Side-chain substitutions in a minibinder against a bacterial antitoxin

How do you grip a surface that offers so few side chains to hold? Our target is an antitoxin from Gammaproteobacteria, and much of the site is helix rich in glycine and alanine. Beside that stretch lie methionines, aromatic rings and some positive charges, so a 94-residue minibinder has flat, greasy and charged surfaces to match at once. Every structure and binding change here is computed, and none is measured in the lab.

The target sequence: MGFWDNVGKLAKAGAQAGAKMASDTYGDMKEAQADAARKSDDQLARTIANRSGGTWAIGAARQELKSRGYSDDAIQSLVNRHR

The starting binder: SRRARRILRIFQRALRLFFRDMARERGFELSDEEIDEHVRERQARALDVIERALRDGLVAGAIAFFREFFRQFGPAGRRAFRLFMREFREELRQ

Backbone model:
């Protein structure tokens, strides 16, 4: 009896850990996008230059500047001003 | 262990594909180096899960962890999980 109960408990614990890691990742991504949408161009450039807030923050900031009409070269120029 | 590190490489390959697809789909502009760094940040935890699965017979828990993680992200996650599971099962048959 205990073997199959233990397998079930281990699988449930694994699934719960996987779900939490996914939820944390998804939350980080959504927060980064929301934060980027609220920032000025200058604040976005600083986020990229300083690598503030981690990978998703950098990616969201760069994408937000692109959506605001900046070219890749223009974004690099803005970022360089804050290094 | 050597086997655990081979499994880690399989997982990291799937995870790299996954994050690249998710970044493109969800609107994040990231370089390959930035994605690589993000994958490396998860390396220690992933290795621990794999080592436990090999040492303690916790394969069911490890599979459930990866299945649920990838499932939360739809088609991109399911593709990554299929790739991972195909090679993971082959590795365990040894």
């Amino acid at each position: 009896m205990g073997f199959w109960d233990n397998v079930g408990k281990l699988a449930k614990a694994g699934a719960q850990a996987g779900a939490k890691m996914a939820s944390d990742t998804y939350g980080d991504m959504k927060e980064a996008q929301a934060d980027a949408a609220r920032k000025s161009d200058d604040q976005l450039a600083r986020t990229i230059a300083n690598r503030s807030g981690g990978t998703w923050a950098i990616g969201a900031a760069r994408q937000e500047l692109k959506s605001r009409g900046y070219s890749d070269d223009a974004i690099q120029s803005l970022v360089n001003r804050h290094r | 262990s050597r086997r655990a590190r081979r499994i880690l490489r399989i997982f990291q390959r799937a995870l790299r594909l996954f994050f690249r697809d998710m970044a493109r789909e969800r609107g994040f502009e990231l370089s390959d180096e930035e994605i690589d760094e993000h994958v490396r940040e998860r390396q220690a935890r992933a290795l621990d899960v794999i080592e436990r699965a090999l040492r303690d017979g916790l394969v069911a828990g490890a599979i459930a962890f990866f299945r649920e993680f990838f499932r939360q992200f739809g088609p991109a996650g399911r593709r990554a999980f299929r790739l991972f599971m195909r090679e993971f099962r082959e590795e365990l048959r040894q």

Each mutant is built on the best design so far, which we call the parent, and ranked against it. Substitutions are always in the binder.

We begin with E to D at position 34, H to W at 38 and R to E at 45, and the predicted binding is looser. In the parent's second helix, E34 pairs with target R62, and H38 lies against target T55 and W56, hydrogen-bonding to the latter. Binder R45 makes no lasting contact. The mutant cannot be placed reliably on the target, so we have no new contacts to interpret.

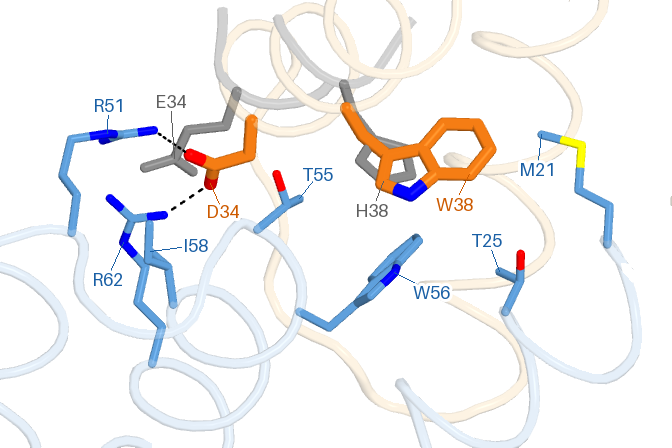
H to W at 38 and E to D at 34 near target T55, W56 and R62, with old side chains gray, new ones orange and target residues blue. Only one of the repeated predictions is pictured each time, with dashes for its possible hydrogen bonds; the text follows the consensus of the predictions, so the two can differ.

Combining M to F at position 22, E to V at 34 and E to D at 37 appears to impair modelled binding. The new ring, in the first helix, reaches target Y26 as well as M29. But the salt bridges to target R62 and R51 disappear, along with backbone hydrogen bonds to target Q33, G59 and R62. We cannot single out one substitution.

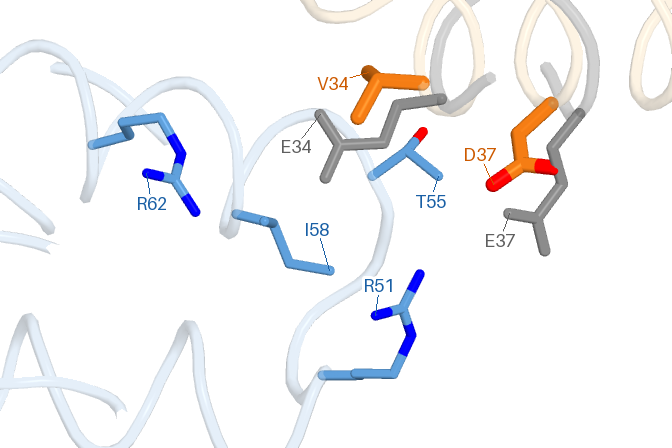
E to V at 34 and E to D at 37, near target R51, T55 and R62.

The variant with F to W at position 28, E to T at 34 and A to R at 60 is predicted to bind worse. The parent's F28, in the loop after the first helix, nestles among target M29, Q33, W56, G59 and A60, while binder position 60 only grazes the target. Tryptophan may be too large, but the acid at 34 is gone too, and there is no dependable model of the complex to settle it.

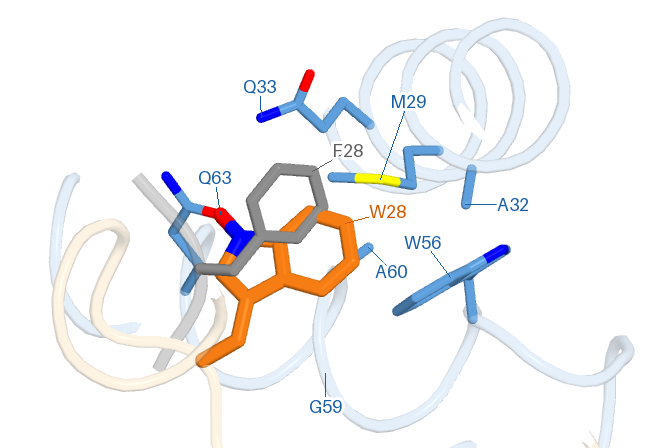
F to W at 28, among target M29, Q33, W56 and G59.

Against the parent, M to L at position 22 is predicted to give a better binder. Both side chains rest on target M29, so the contact itself does not explain the gain. Perhaps leucine, being less flexible, pays less to settle there. This mutant becomes the parent.

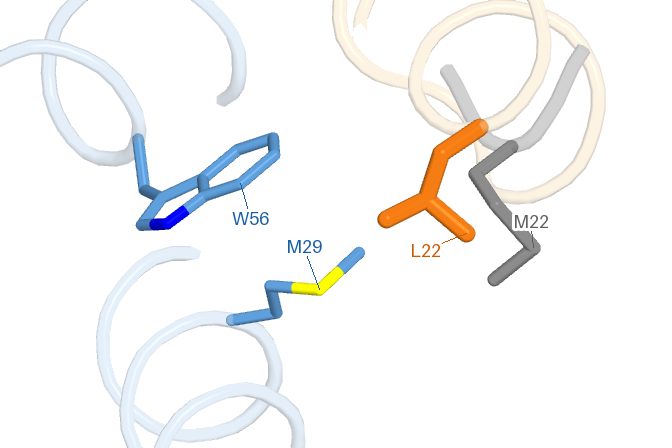
M to L at 22, beside target M29 and W56.

The variant with E to D at position 29, H to Y at 38 and L to A at 83 roughly keeps its computed affinity. In the loop, D29 preserves the backbone hydrogen bonds to target G59 and R62 and the salt bridge to K66, though it nears the like charge of target D72. Binder Y38 hydrogen-bonds to target W56 where histidine bonded to T55, and position 83 stays off the interface. We keep the parent.

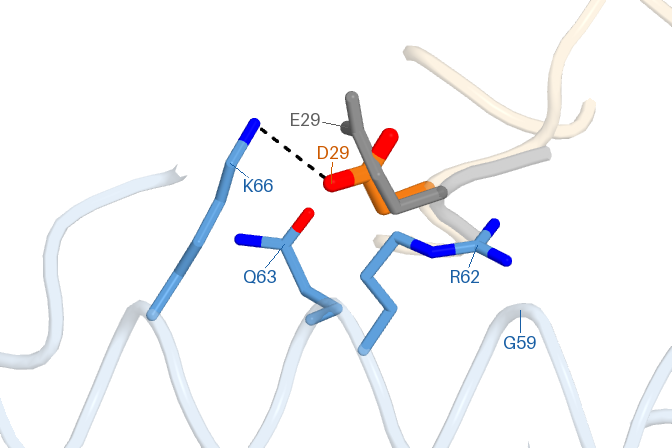
E to D at 29, with target G59, R62, Q63 and K66.

Following F to Y at position 65, the binder is expected to hold on about as tightly as the parent. Either ring, in the fourth helix, covers target G14, A17, G18 and M21. The hydroxyl seems to add nothing here, and the parent stands.

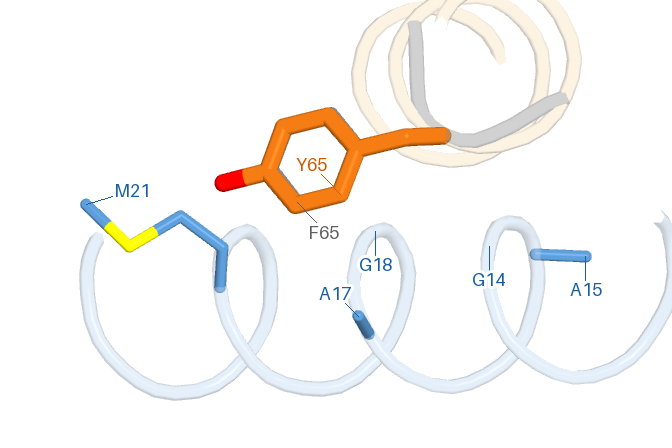
F to Y at 65, over target G14, A17, G18 and M21.

As for L to F at position 22, the modelled binding is looser. Phenylalanine adds target Y26 and W56 to the M29 contact, yet the binder's backbone hydrogen bonds to target Q33 and G59 are lost. The larger ring plausibly nudges the neighbouring loop out of place, so touching more need not help.

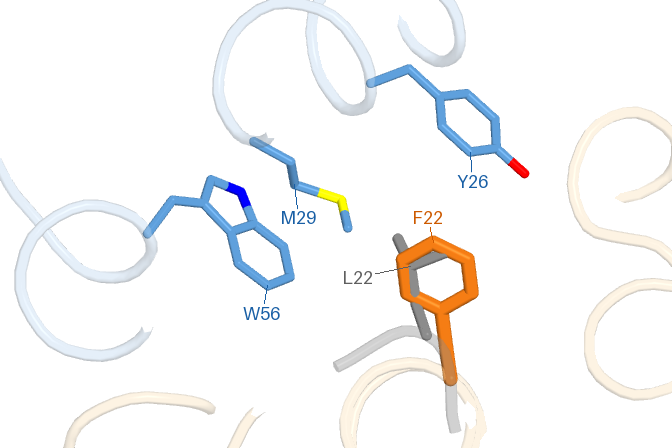
L to F at 22, beside target Y26, M29 and W56.

F to H at position 28 appears to impair predicted binding. Histidine touches only target I58 and G59, abandoning M29, Q33, W56 and A60, and nearby backbone hydrogen bonds break. A smaller, polar ring seems a poor filling for this largely hydrophobic pocket.

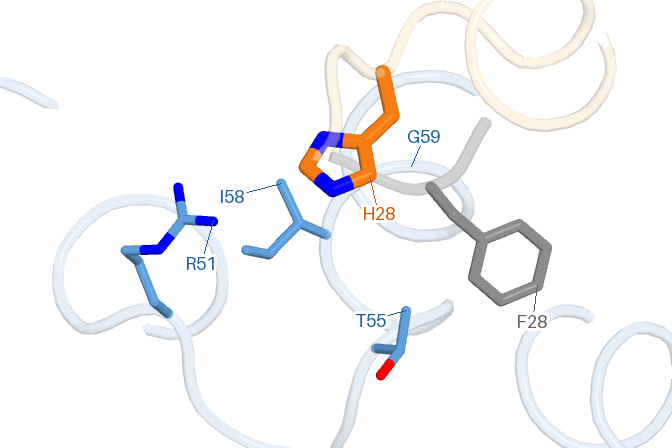
F to H at 28 near target I58 and G59, with the old binder laid onto the new pose.

The variant with R to F at position 26, F to I at 28 and L to I at 58 is computed to bind worse. Binder F26 keeps most of arginine's contacts but not its hydrogen bond to target Y26, and binder I58 still meets target L10. Isoleucine at 28 no longer reaches target M29 or Q33, and the loop loses its backbone bonds to target G59 and R62. That makes position 28 a suspect, without isolating it.

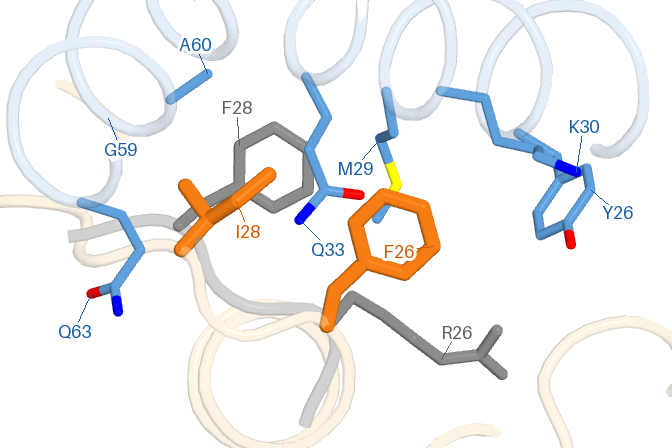
F to I at 28 and R to F at 26, near target Y26, M29, Q33 and G59.

Against the parent, F to I at position 28, E to Q at 37 and L to N at 58 are predicted to leave a poorer binder. Here I28 misses target Q33 and A60, and the same loop bonds fail. Binder Q37 gives up the salt bridge to target R51, while N58 stays on target L10. Isoleucine at 28 is the common thread.

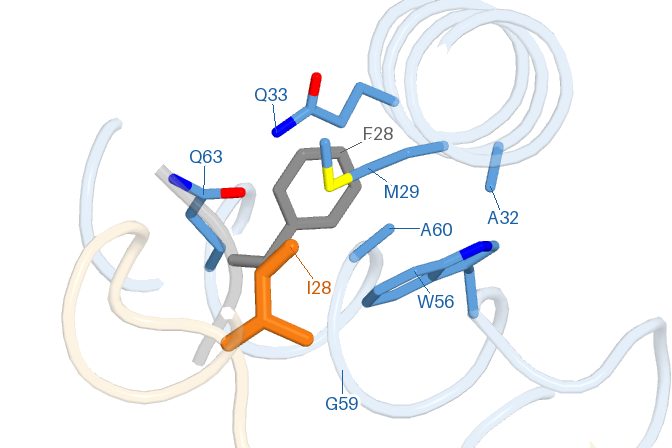
F to I at 28, among target M29, Q33, W56 and G59.

The variant with E to D at position 29, S to T at 31 and F to Y at 65 gains predicted affinity. Binder D29 retains the loop's hydrogen bonds and salt bridge, and T31, like serine, only brushes target R62. Binder Y65 slides along the target helix to L10, A13 and G14. Tyrosine alone made no difference, so the gain may come from the loop or from the combination. All three substitutions pass into the new parent.

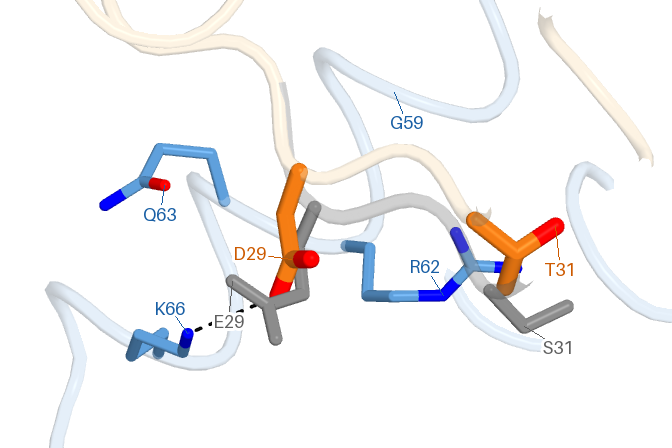
E to D at 29 and S to T at 31, with target G59, R62, Q63 and K66.

E to A at position 68 appears to weaken computed binding. Glutamate, in the fourth helix, lies along target A11 and A15, whereas alanine meets A15, G18 and A19 as the binder shifts on the target. Glutamate has no salt bridge here, so its length may be what helps seat the helix.

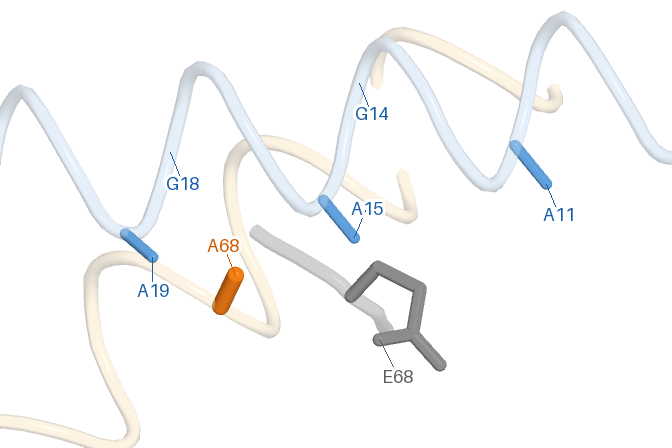
E to A at 68, facing target A11, A15, G18 and A19.

The variant with R to K at position 42 is predicted to bind about as well. Both long, positive side chains lean on target M21 from a loop, and they seem interchangeable. Arginine stays.

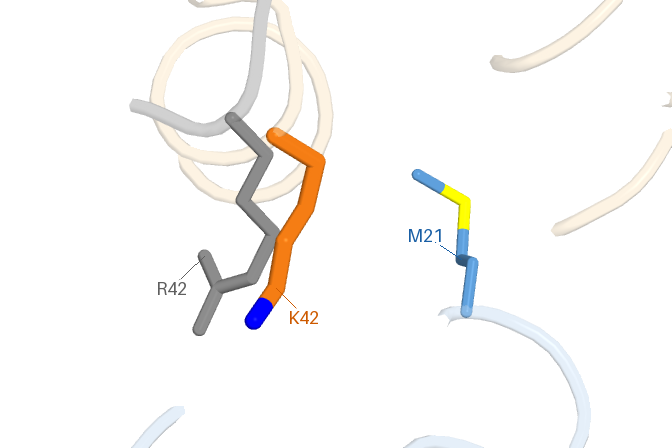
R to K at 42, beside target M21.

Against the parent, F to L at position 18 is predicted to make a better binder. Neither residue, in the first helix, holds a steady contact with the target. Elsewhere, binder E37 regains its salt bridge to target R51 while some hydrophobic contacts lapse. The effect is presumably indirect, perhaps through the binder's own packing. We carry L18 forward.

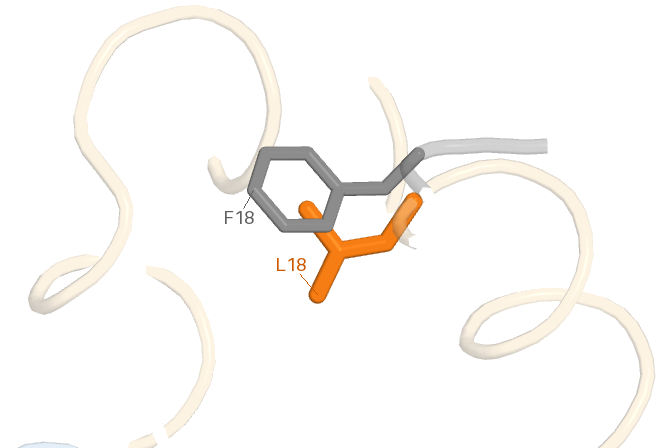
F to L at 18, with no target residue close enough to draw.

The variant with L to S at position 22, Y to I at 65 and F to L at 73 loses a great deal of predicted affinity. Serine gives up leucine's hold on target Y26, isoleucine keeps only target G14, and L73 trades target M21 for T25. The binder shifts, probably because packing is thinned in several places at once.

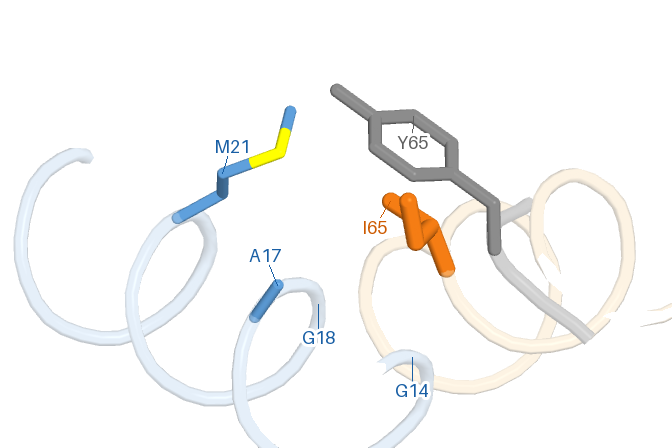
Y to I at 65 near target G14, A17, G18 and M21, with the old binder laid onto the new pose.

Following L to P at position 22, the binder is expected to bind far less tightly. Proline leaves target Y26 and scarcely reaches M29. It also lacks the backbone hydrogen that a helix needs, so it may distort the first helix as well.

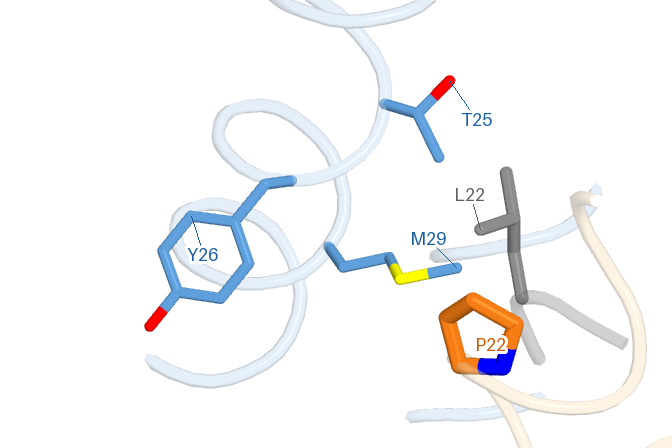
L to P at 22, near target T25, Y26 and M29.

With E to D at position 34, H to F at 38 and Y to F at 65, predicted binding is much like the parent's. Binder D34 pairs with target R51 as well as R62. Binder F38 still covers target T55 and W56, without histidine's hydrogen bond, and F65 keeps tyrosine's contacts. The parent stays.

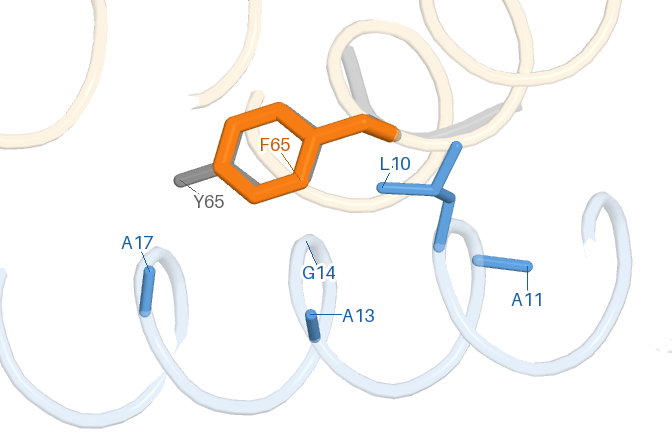
Y to F at 65, over target L10, A13 and G14.

E to D at position 37 appears to have no real effect on modelled binding. The shorter acid, in the second helix, hardly reaches target R51, which suggests that glutamate's salt bridge contributes little. We keep glutamate.

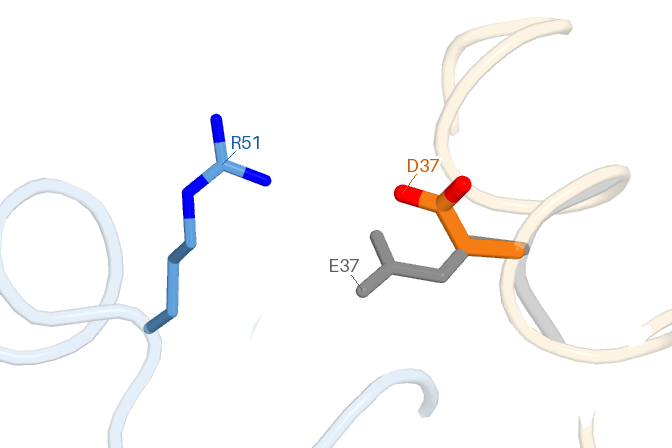
E to D at 37, near target R51.

The variant with E to K at position 37 is predicted to bind about as well as the parent, which we retain. Lysine reverses the charge and leaves target R51 without finding another partner. An exposed ion pair competes with water, which may be why losing this one costs so little.

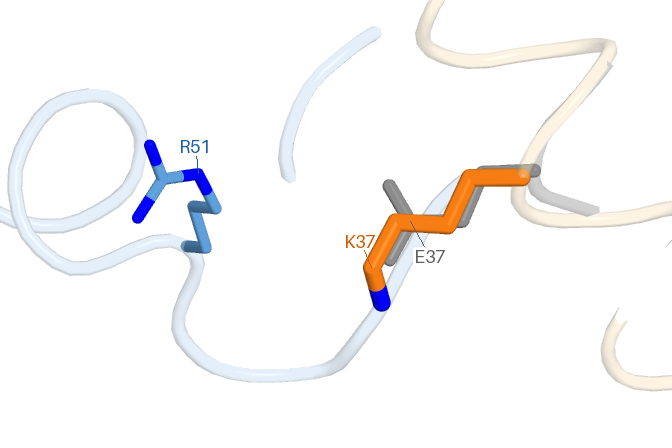
E to K at 37, near target R51.

The best design of the series therefore carries F to L at 18, M to L at 22, E to D at 29, S to T at 31 and F to Y at 65. It is predicted to bind far better than the start, and its interface is modelled with confidence.

Its sequence: SRRARRILRIFQRALRLLFRDLARERGFDLTDEEIDEHVRERQARALDVIERALRDGLVAGAIAYFREFFRQFGPAGRRAFRLFMREFREELRQ

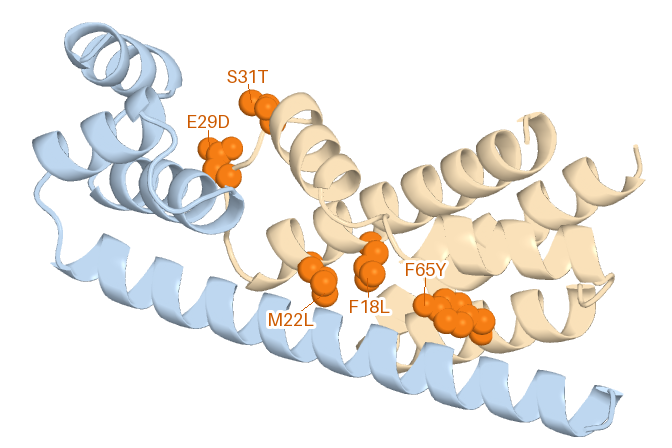
The whole final complex, with the target pale blue, the binder pale orange and the side chains that differ from the start as orange spheres.

So what does this target want from a binder? The predictions favor phenylalanine at binder position 28, in the pocket around target M29 and W56. Next to it they favor a loop whose backbone bonds to target G59 and R62, with an acid at 29 facing target K66. Leucine is the preferred residue at 22 and, away from the interface, at 18. Over the target's glycine and alanine stretch, the favored design lays aromatic rings from 65, 69 and 73, with either phenylalanine or tyrosine serving at 65, and glutamate outranks alanine at 68.

The predictions tolerate either charge at binder position 37 and either arginine or lysine at 42. They disfavor phenylalanine and especially proline at 22, every replacement tried at 28, though only histidine is tested alone, and shrinking several packing side chains together.